Student: The target is an anti-sigma factor antagonist from Pseudonocardiaceae: MTQSRTVGGGTPPVDVPARIPPSAVQDHPGVDGFRITVDHAPHRRCAMREETGVPEPSAALASVQVDRSDGVVVLRVSGELDASSADELARPLKSALVDGVRGVVVDLTQVRFLGSAGLESLVTGSKRADGLGVPLLVVAVGRAVLRPIEATGLTAVFTLAETLEEALGRI

The starting design is a 79-residue minibinder: PPNEPVRRIRLLSRDGDRAVFEINGRVLTDLHHFEVNGLDLWVYSSSERRYLIVIDIADPTRATVFTSDGHEYVLPLER

Co-folded model of the target and the binder:
Amino acid sequence: MTQSRTVGGGTPPVDVPARIPPSAVQDHPGVDGFRITVDHAPHRRCAMREETGVPEPSAALASVQVDRSDGVVVLRVSGELDASSADELARPLKSALVDGVRGVVVDLTQVRFLGSAGLESLVTGSKRADGLGVPLLVVAVGRAVLRPIEATGLTAVFTLAETLEEALGRI
Amino acid sequence: PPNEPVRRIRLLSRDGDRAVFEINGRVLTDLHHFEVNGLDLWVYSSSERRYLIVIDIADPTRATVFTSDGHEYVLPLER
Repeated sequence: MTQSRTVGGGTPPVDVPARIPPSAVQDHPGVDGFRITVDHAPHRRCAMREETGVPEPSAALASVQVDRSDGVVVLRVSGELDASSADELARPLKSALVDGVRGVVVDLTQVRFLGSAGLESLVTGSKRADGLGVPLLVVAVGRAVLRPIEATGLTAVFTLAETLEEALGRI
Repeated sequence: PPNEPVRRIRLLSRDGDRAVFEINGRVLTDLHHFEVNGLDLWVYSSSERRYLIVIDIADPTRATVFTSDGHEYVLPLER
């Protein structure tokens, strides 16, 4: 009757072998000058770990660092874009595409997997940018990103650049 | 093994935006679906593996499968 055991709260049906993240050592990604707090990035691990056999949710498959400078918004995407993570891109992309912005760059250089939900977010963003007259450039250079874009016939839909510097120079 | 080459893909069932696939004997459920440019895109994602499956709606006898290590496989789509 003492409630000393928290029922696992449920069973995460996903078969996720969560790797213990090394949260103690790598605390400074994205603290440099390119930081706009769109959402709370990964693991600030504040308080207490869930202690009872309740599994921690998997770390987010993707993260987006947002920087605004001189009317240009840069979204640097890392990781894997699938249905569970695509909102990490879609939300800040929608927020960036507004009247008065000089341009938006989505940098996919650190993306290892570009799935259908990520492609859909980029297509939606491209349509919004066109309607606003705001340039939207996509930095895409690795096979993990370029091949899905090519295979789906979207090469002509996106304005592609090979580096962030190139994309910025075209705004 | 997460980077196992894709040797075989089957479509076991489909009902609208829901489908069940089998890749290398492993049954895949709960895929995300997106249709664009006459293609069906299906994504399976778990902690260990991700697949993007691209199927031409007009010729659904083949599938292109992308894995998260950047490889691409073009295979017959079996039923």

Where do they meet?

Tutor: The structures here are computed, and every verdict on binding is a prediction from a modeled interface, not a measurement. The binder lays its strands across target helices and loops. Binder H32, F34, L41 and V43 gather around target S116, while binder L52 and F66 cover target P148. At the edges, binder R50 forms a salt bridge with target E80, and binder E72 pairs with target R143 and R147.

Student: How does the candidate with E48M fare?

Tutor: It scores far above the start and becomes the working design. Binder position 48 lies in a loop, where neither glutamate nor methionine keeps a lasting contact with the target. The binder adopts a different pose, but no contact at this position explains the gain.

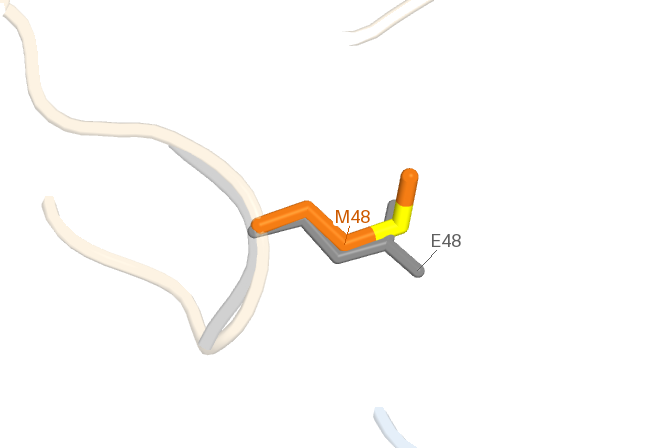
E48M, with the old binder overlaid on the new pose, the old side chain gray and the new one orange; target residues, blue in close-ups, are too distant to appear. These views use one predicted model apiece and draw its polar contacts as dashes; the description keeps to bonds found in a majority of the models.

Student: What about H32P?

Tutor: It is predicted to destabilize the complex greatly, so H32 stays. On strand 4, the histidine rests against target A83, S116 and A117 and hydrogen-bonds to S116. Proline only grazes A83, and the binder shifts, picking up contacts with target G53 and losing the bond from its own G70 to target R143. Proline lacks both histidine's polar ring and a backbone NH, so it may cost the strand some regularity too.

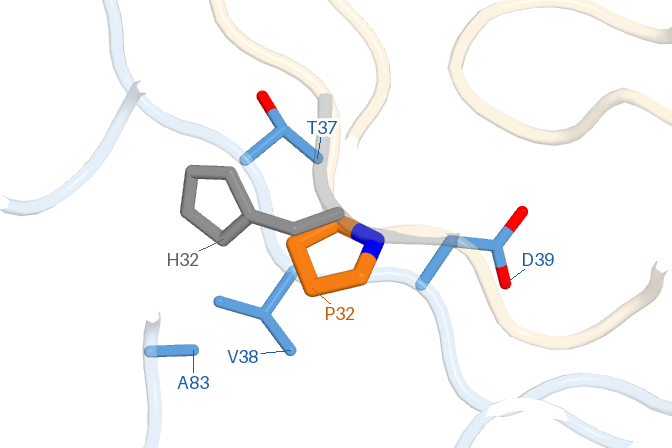
H32P, with the old binder overlaid on the new pose, near target T37, V38, D39 and A83.

Student: And D17W+S46P?

Tutor: That candidate comes out far behind and is dropped. Neither binder D17, in a loop, nor S46, on strand 5, has a persistent target contact beforehand, yet afterward the binder cannot be placed reliably. Proline might distort a strand that carries interface residues, but the two substitutions cannot be judged separately.

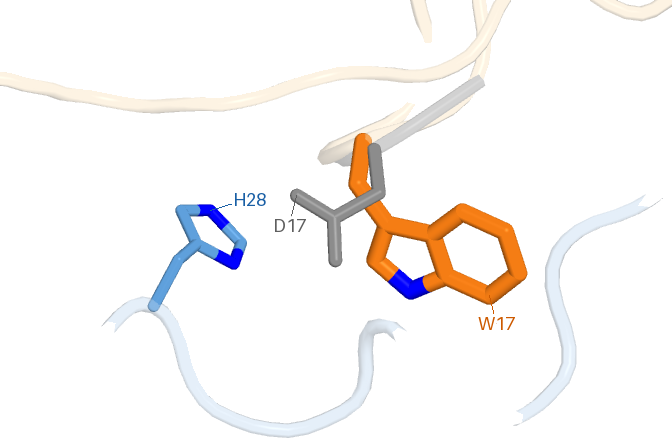
D17W, with the candidate overlaid on the earlier pose, near target H28.

Student: What does G70Y do?

Tutor: It is predicted to be very harmful, and glycine remains. Binder G70, on strand 8, makes a backbone hydrogen bond to target R143. Tyrosine instead leans against target R112 and A144, in a different pose. Perhaps this spot needs glycine's small size or backbone freedom.

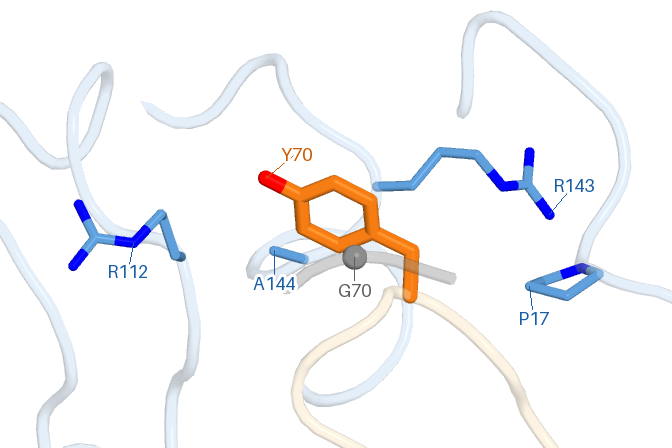
G70Y among target P17, R112, R143 and A144.

Student: How about T64I+H71D?

Tutor: The pair comes out ahead, and both join E48M in the working design. On strand 7, binder T64 has no regular partner, whereas isoleucine brushes target A151. On strand 8, binder H71 hardly reaches target R143, whereas aspartate forms a salt bridge with it. That charge pairing is a plausible reason, though the pose also changes and neither substitution appears alone.

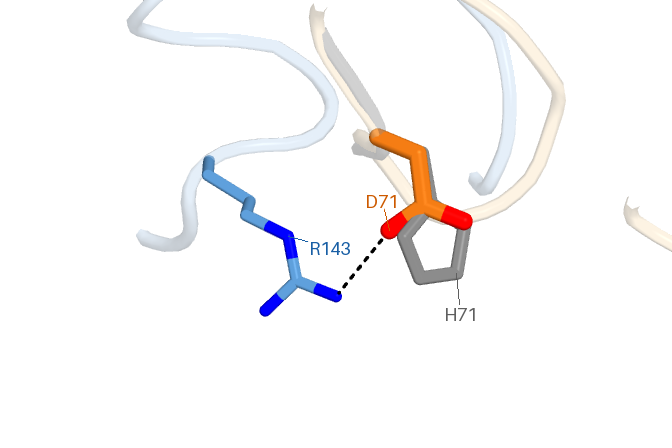
H71D beside target R143, with the old binder overlaid on the new pose.

Student: What happens with R10E?

Tutor: It scores about level with the working design and is not kept. Neither side chain at this position on binder strand 1 engages the target, which may be why reversing the charge matters little. The pose shifts and binder D69 loses a backbone hydrogen bond to target R143, at no evident cost.

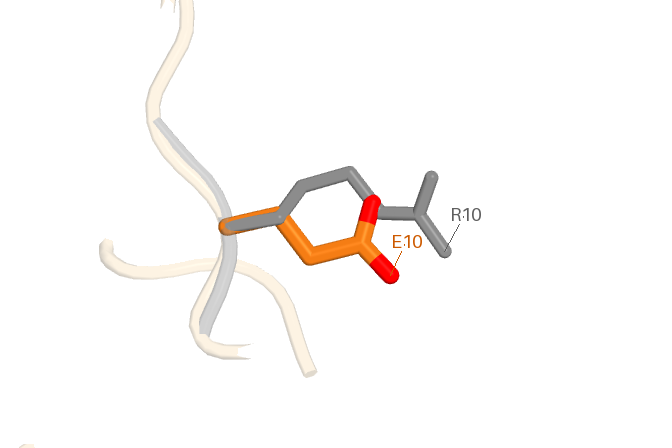
R10E, with the old binder overlaid on the new pose and no target residue near enough to show.

Student: And E22D+R50V?

Tutor: This candidate scores below the working design and is set aside. Binder position 22, on strand 2, stays out of contact either way. On strand 6, R50 lies against target E80 and F113 and forms a salt bridge with E80; valine retains only F113. Losing that bridge is the likelier cause, although E22D cannot be excluded. The shifted pose adds contacts for binder H32, F34 and L52, apparently without making up the loss.

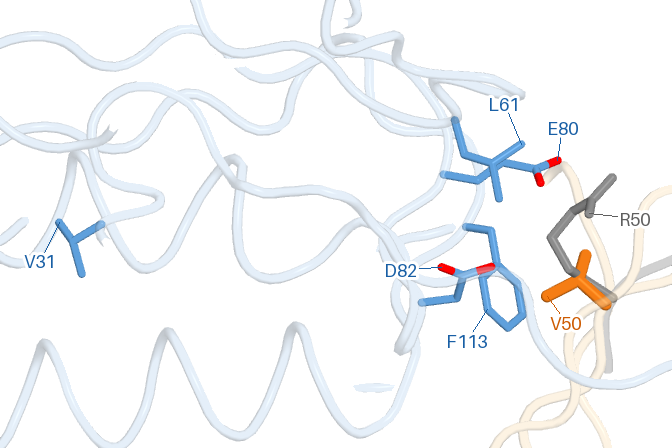
R50V among target V31, L61, E80, D82 and F113.

Student: What is the prediction for L52Y?

Tutor: It is predicted to be strongly destabilizing, so leucine stays. From strand 6, binder L52 nestles against target F113 and P148. With tyrosine, no dependable arrangement of the complex emerges, leaving no new contacts to read. A larger ring with a polar tip probably fits this hydrophobic spot poorly.

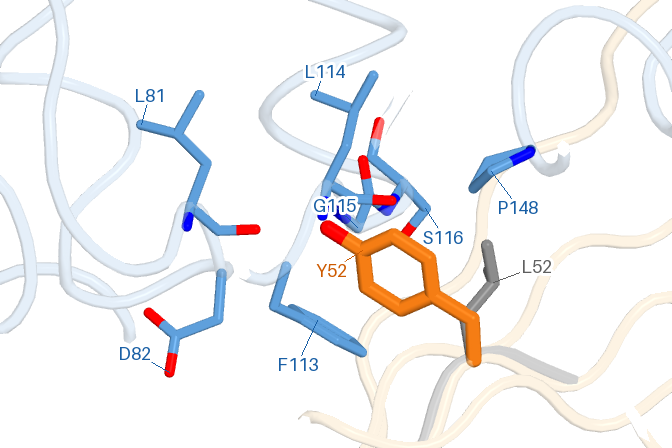
L52Y, with the candidate overlaid on the earlier pose, among target residues including F113, G115, S116 and P148.

Student: How does V43E turn out?

Tutor: It is predicted to stabilize the complex and enters the working design. On strand 5, binder V43 sits against target F113, G115 and S116. Glutamate lies along D82 and G115 and hydrogen-bonds to the backbone of A83, S116 and A117, with a further bond to S116. Backbone NH groups at the start of a helix suit a carboxylate, which may outweigh the nearby negative charge of target D82. As the pose shifts, binder H32 also bonds to target E120, binder F34 reaches target V123, and binder L52 meets target S116.

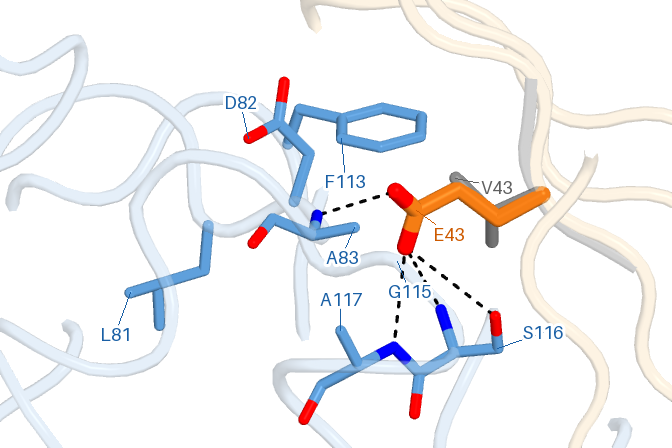
V43E, with the old binder overlaid on the new pose, among target residues including D82, A83, G115, S116 and A117.

Student: What about D69S?

Tutor: It comes out roughly even, so D69 is retained. In this binder loop, aspartate shares a backbone-to-backbone hydrogen bond with target R112. Serine, in a different pose, just skims target R143. The R112 bond therefore seems dispensable.

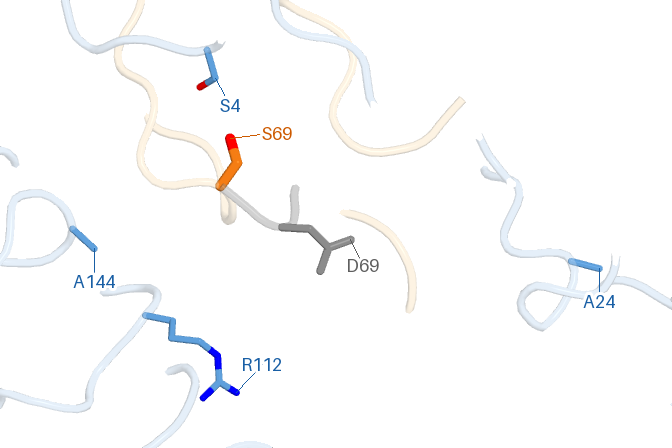
D69S with target S4, A24, R112 and A144.

Student: And S68E?

Tutor: It is predicted to be harmless, but brings no gain and is left out. Binder S68, on strand 7, hydrogen-bonds to target E80. Glutamate puts a like charge near E80 while settling against target F113 in another pose. The added packing may offset the repulsion.

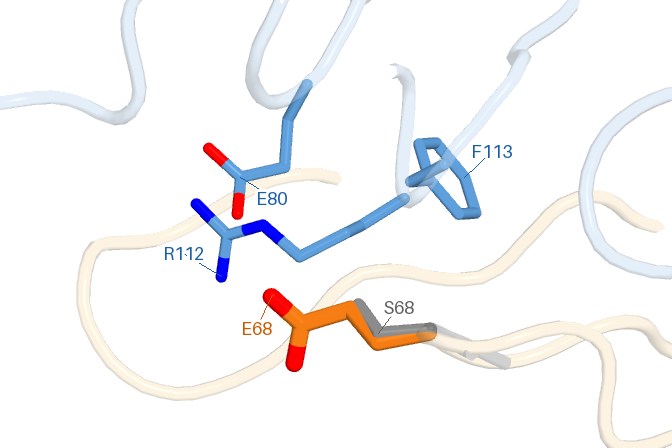
S68E near target E80, R112 and F113, with the old binder overlaid on the new pose.

Student: What does M48K do?

Tutor: It scores about the same, and the working design keeps methionine. The pose differs, but neither residue in this binder loop holds on to the target, so a positive charge seems tolerable here.

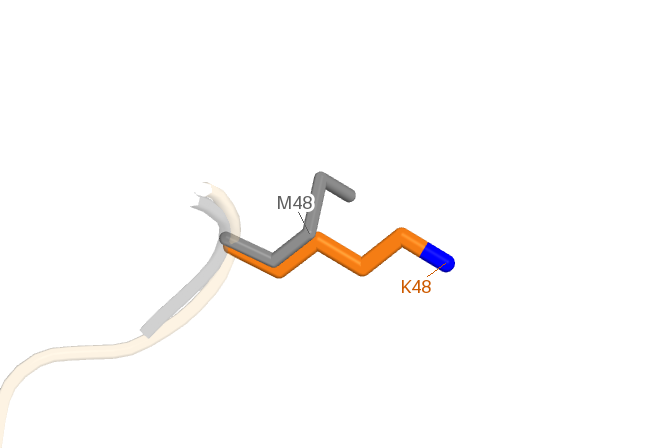
M48K, with the old binder overlaid on the new pose and no target residue within drawing range.

Student: How does F66Y fare?

Tutor: It comes out neither ahead nor behind and is not adopted. Both rings, on binder strand 7, lie against target R147, P148 and A151, and a shift in pose brings binder L52 against target G115. The shared aromatic ring probably does the work, with little added by the hydroxyl.

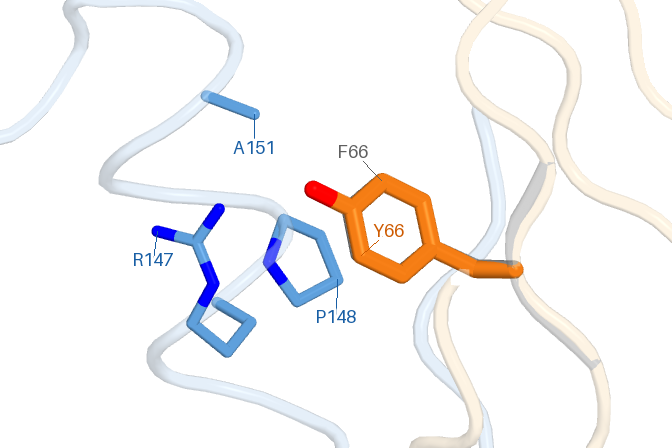
F66Y beside target R147, P148 and A151, with the old binder overlaid on the new pose.

Student: What about E35I+N37R?

Tutor: Together they are predicted to be neutral, and neither is carried forward. Binder position 35, on strand 4, has no lasting contact before or after. In the adjoining loop, N37 hydrogen-bonds to the backbone of target T152 and G153. Arginine, in a changed pose, keeps the G153 bond and stretches along G153, L154 and V157, possibly an even trade of a bond for packing.

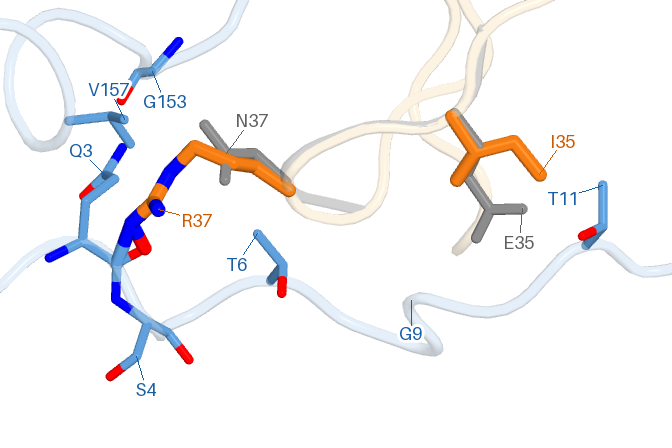
E35I+N37R, with the old binder overlaid on the new pose, and target residues including G153 and V157.

Student: And M48E?

Tutor: It scores level with the working design, which stays unchanged. Neither loop residue has a stable target partner, though the pose shifts and binder L52 gains contact with target G115. This substitution restores the starting glutamate without giving back the large early gain. Methionine thus appears unnecessary in the present background, and its earlier advantage remains unexplained.

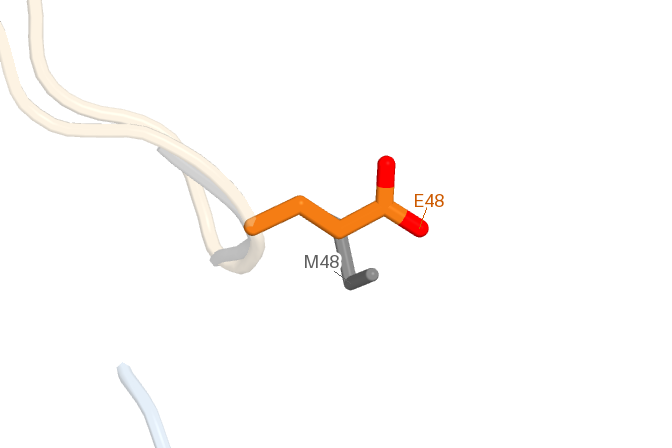
M48E, with the old binder overlaid on the new pose and no target residue close enough to appear.

Student: Which design is best overall?

Tutor: The one carrying V43E+E48M+T64I+H71D, which scores far above the start and has a confidently predicted interface: PPNEPVRRIRLLSRDGDRAVFEINGRVLTDLHHFEVNGLDLWEYSSSMRRYLIVIDIADPTRAIVFTSDGDEYVLPLER

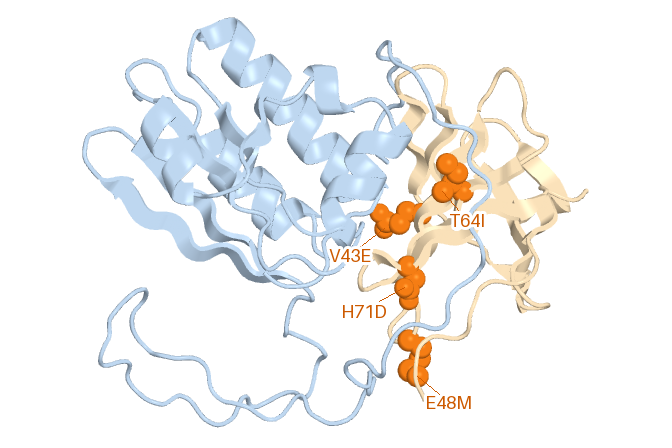
The whole final complex, with the target pale blue, the binder pale orange and side chains that differ from the start as orange spheres.

Student: So what does this target want from a binder?

Tutor: The predictions favor hydrogen bonds around target S116, supported by hydrophobic packing. Glutamate at binder position 43 meets the backbone of target A83, S116 and A117, and histidine at binder position 32 bonds to target S116 and E120. On the binder, leucine suits position 52, facing target F113 and P148, and either phenylalanine or tyrosine serves at 66. Binder F34, L39, L41 and V54 add nonpolar contacts, though no candidate varies them.

At the edges, the predictions favor complementary charges: binder R50 against target E80 and D82, and binder D71 and E72 against target R143 and R147. The support for R50 and D71 comes from paired substitutions, and that for E72 from contacts alone. Binder positions 10, 48, 68 and 69 look tolerant, as do 35 and 37 when changed together.

They disfavor proline at binder position 32 and tyrosine at 52 or 70, where leucine and glycine are best left in place, along with the combinations D17W+S46P and E22D+R50V.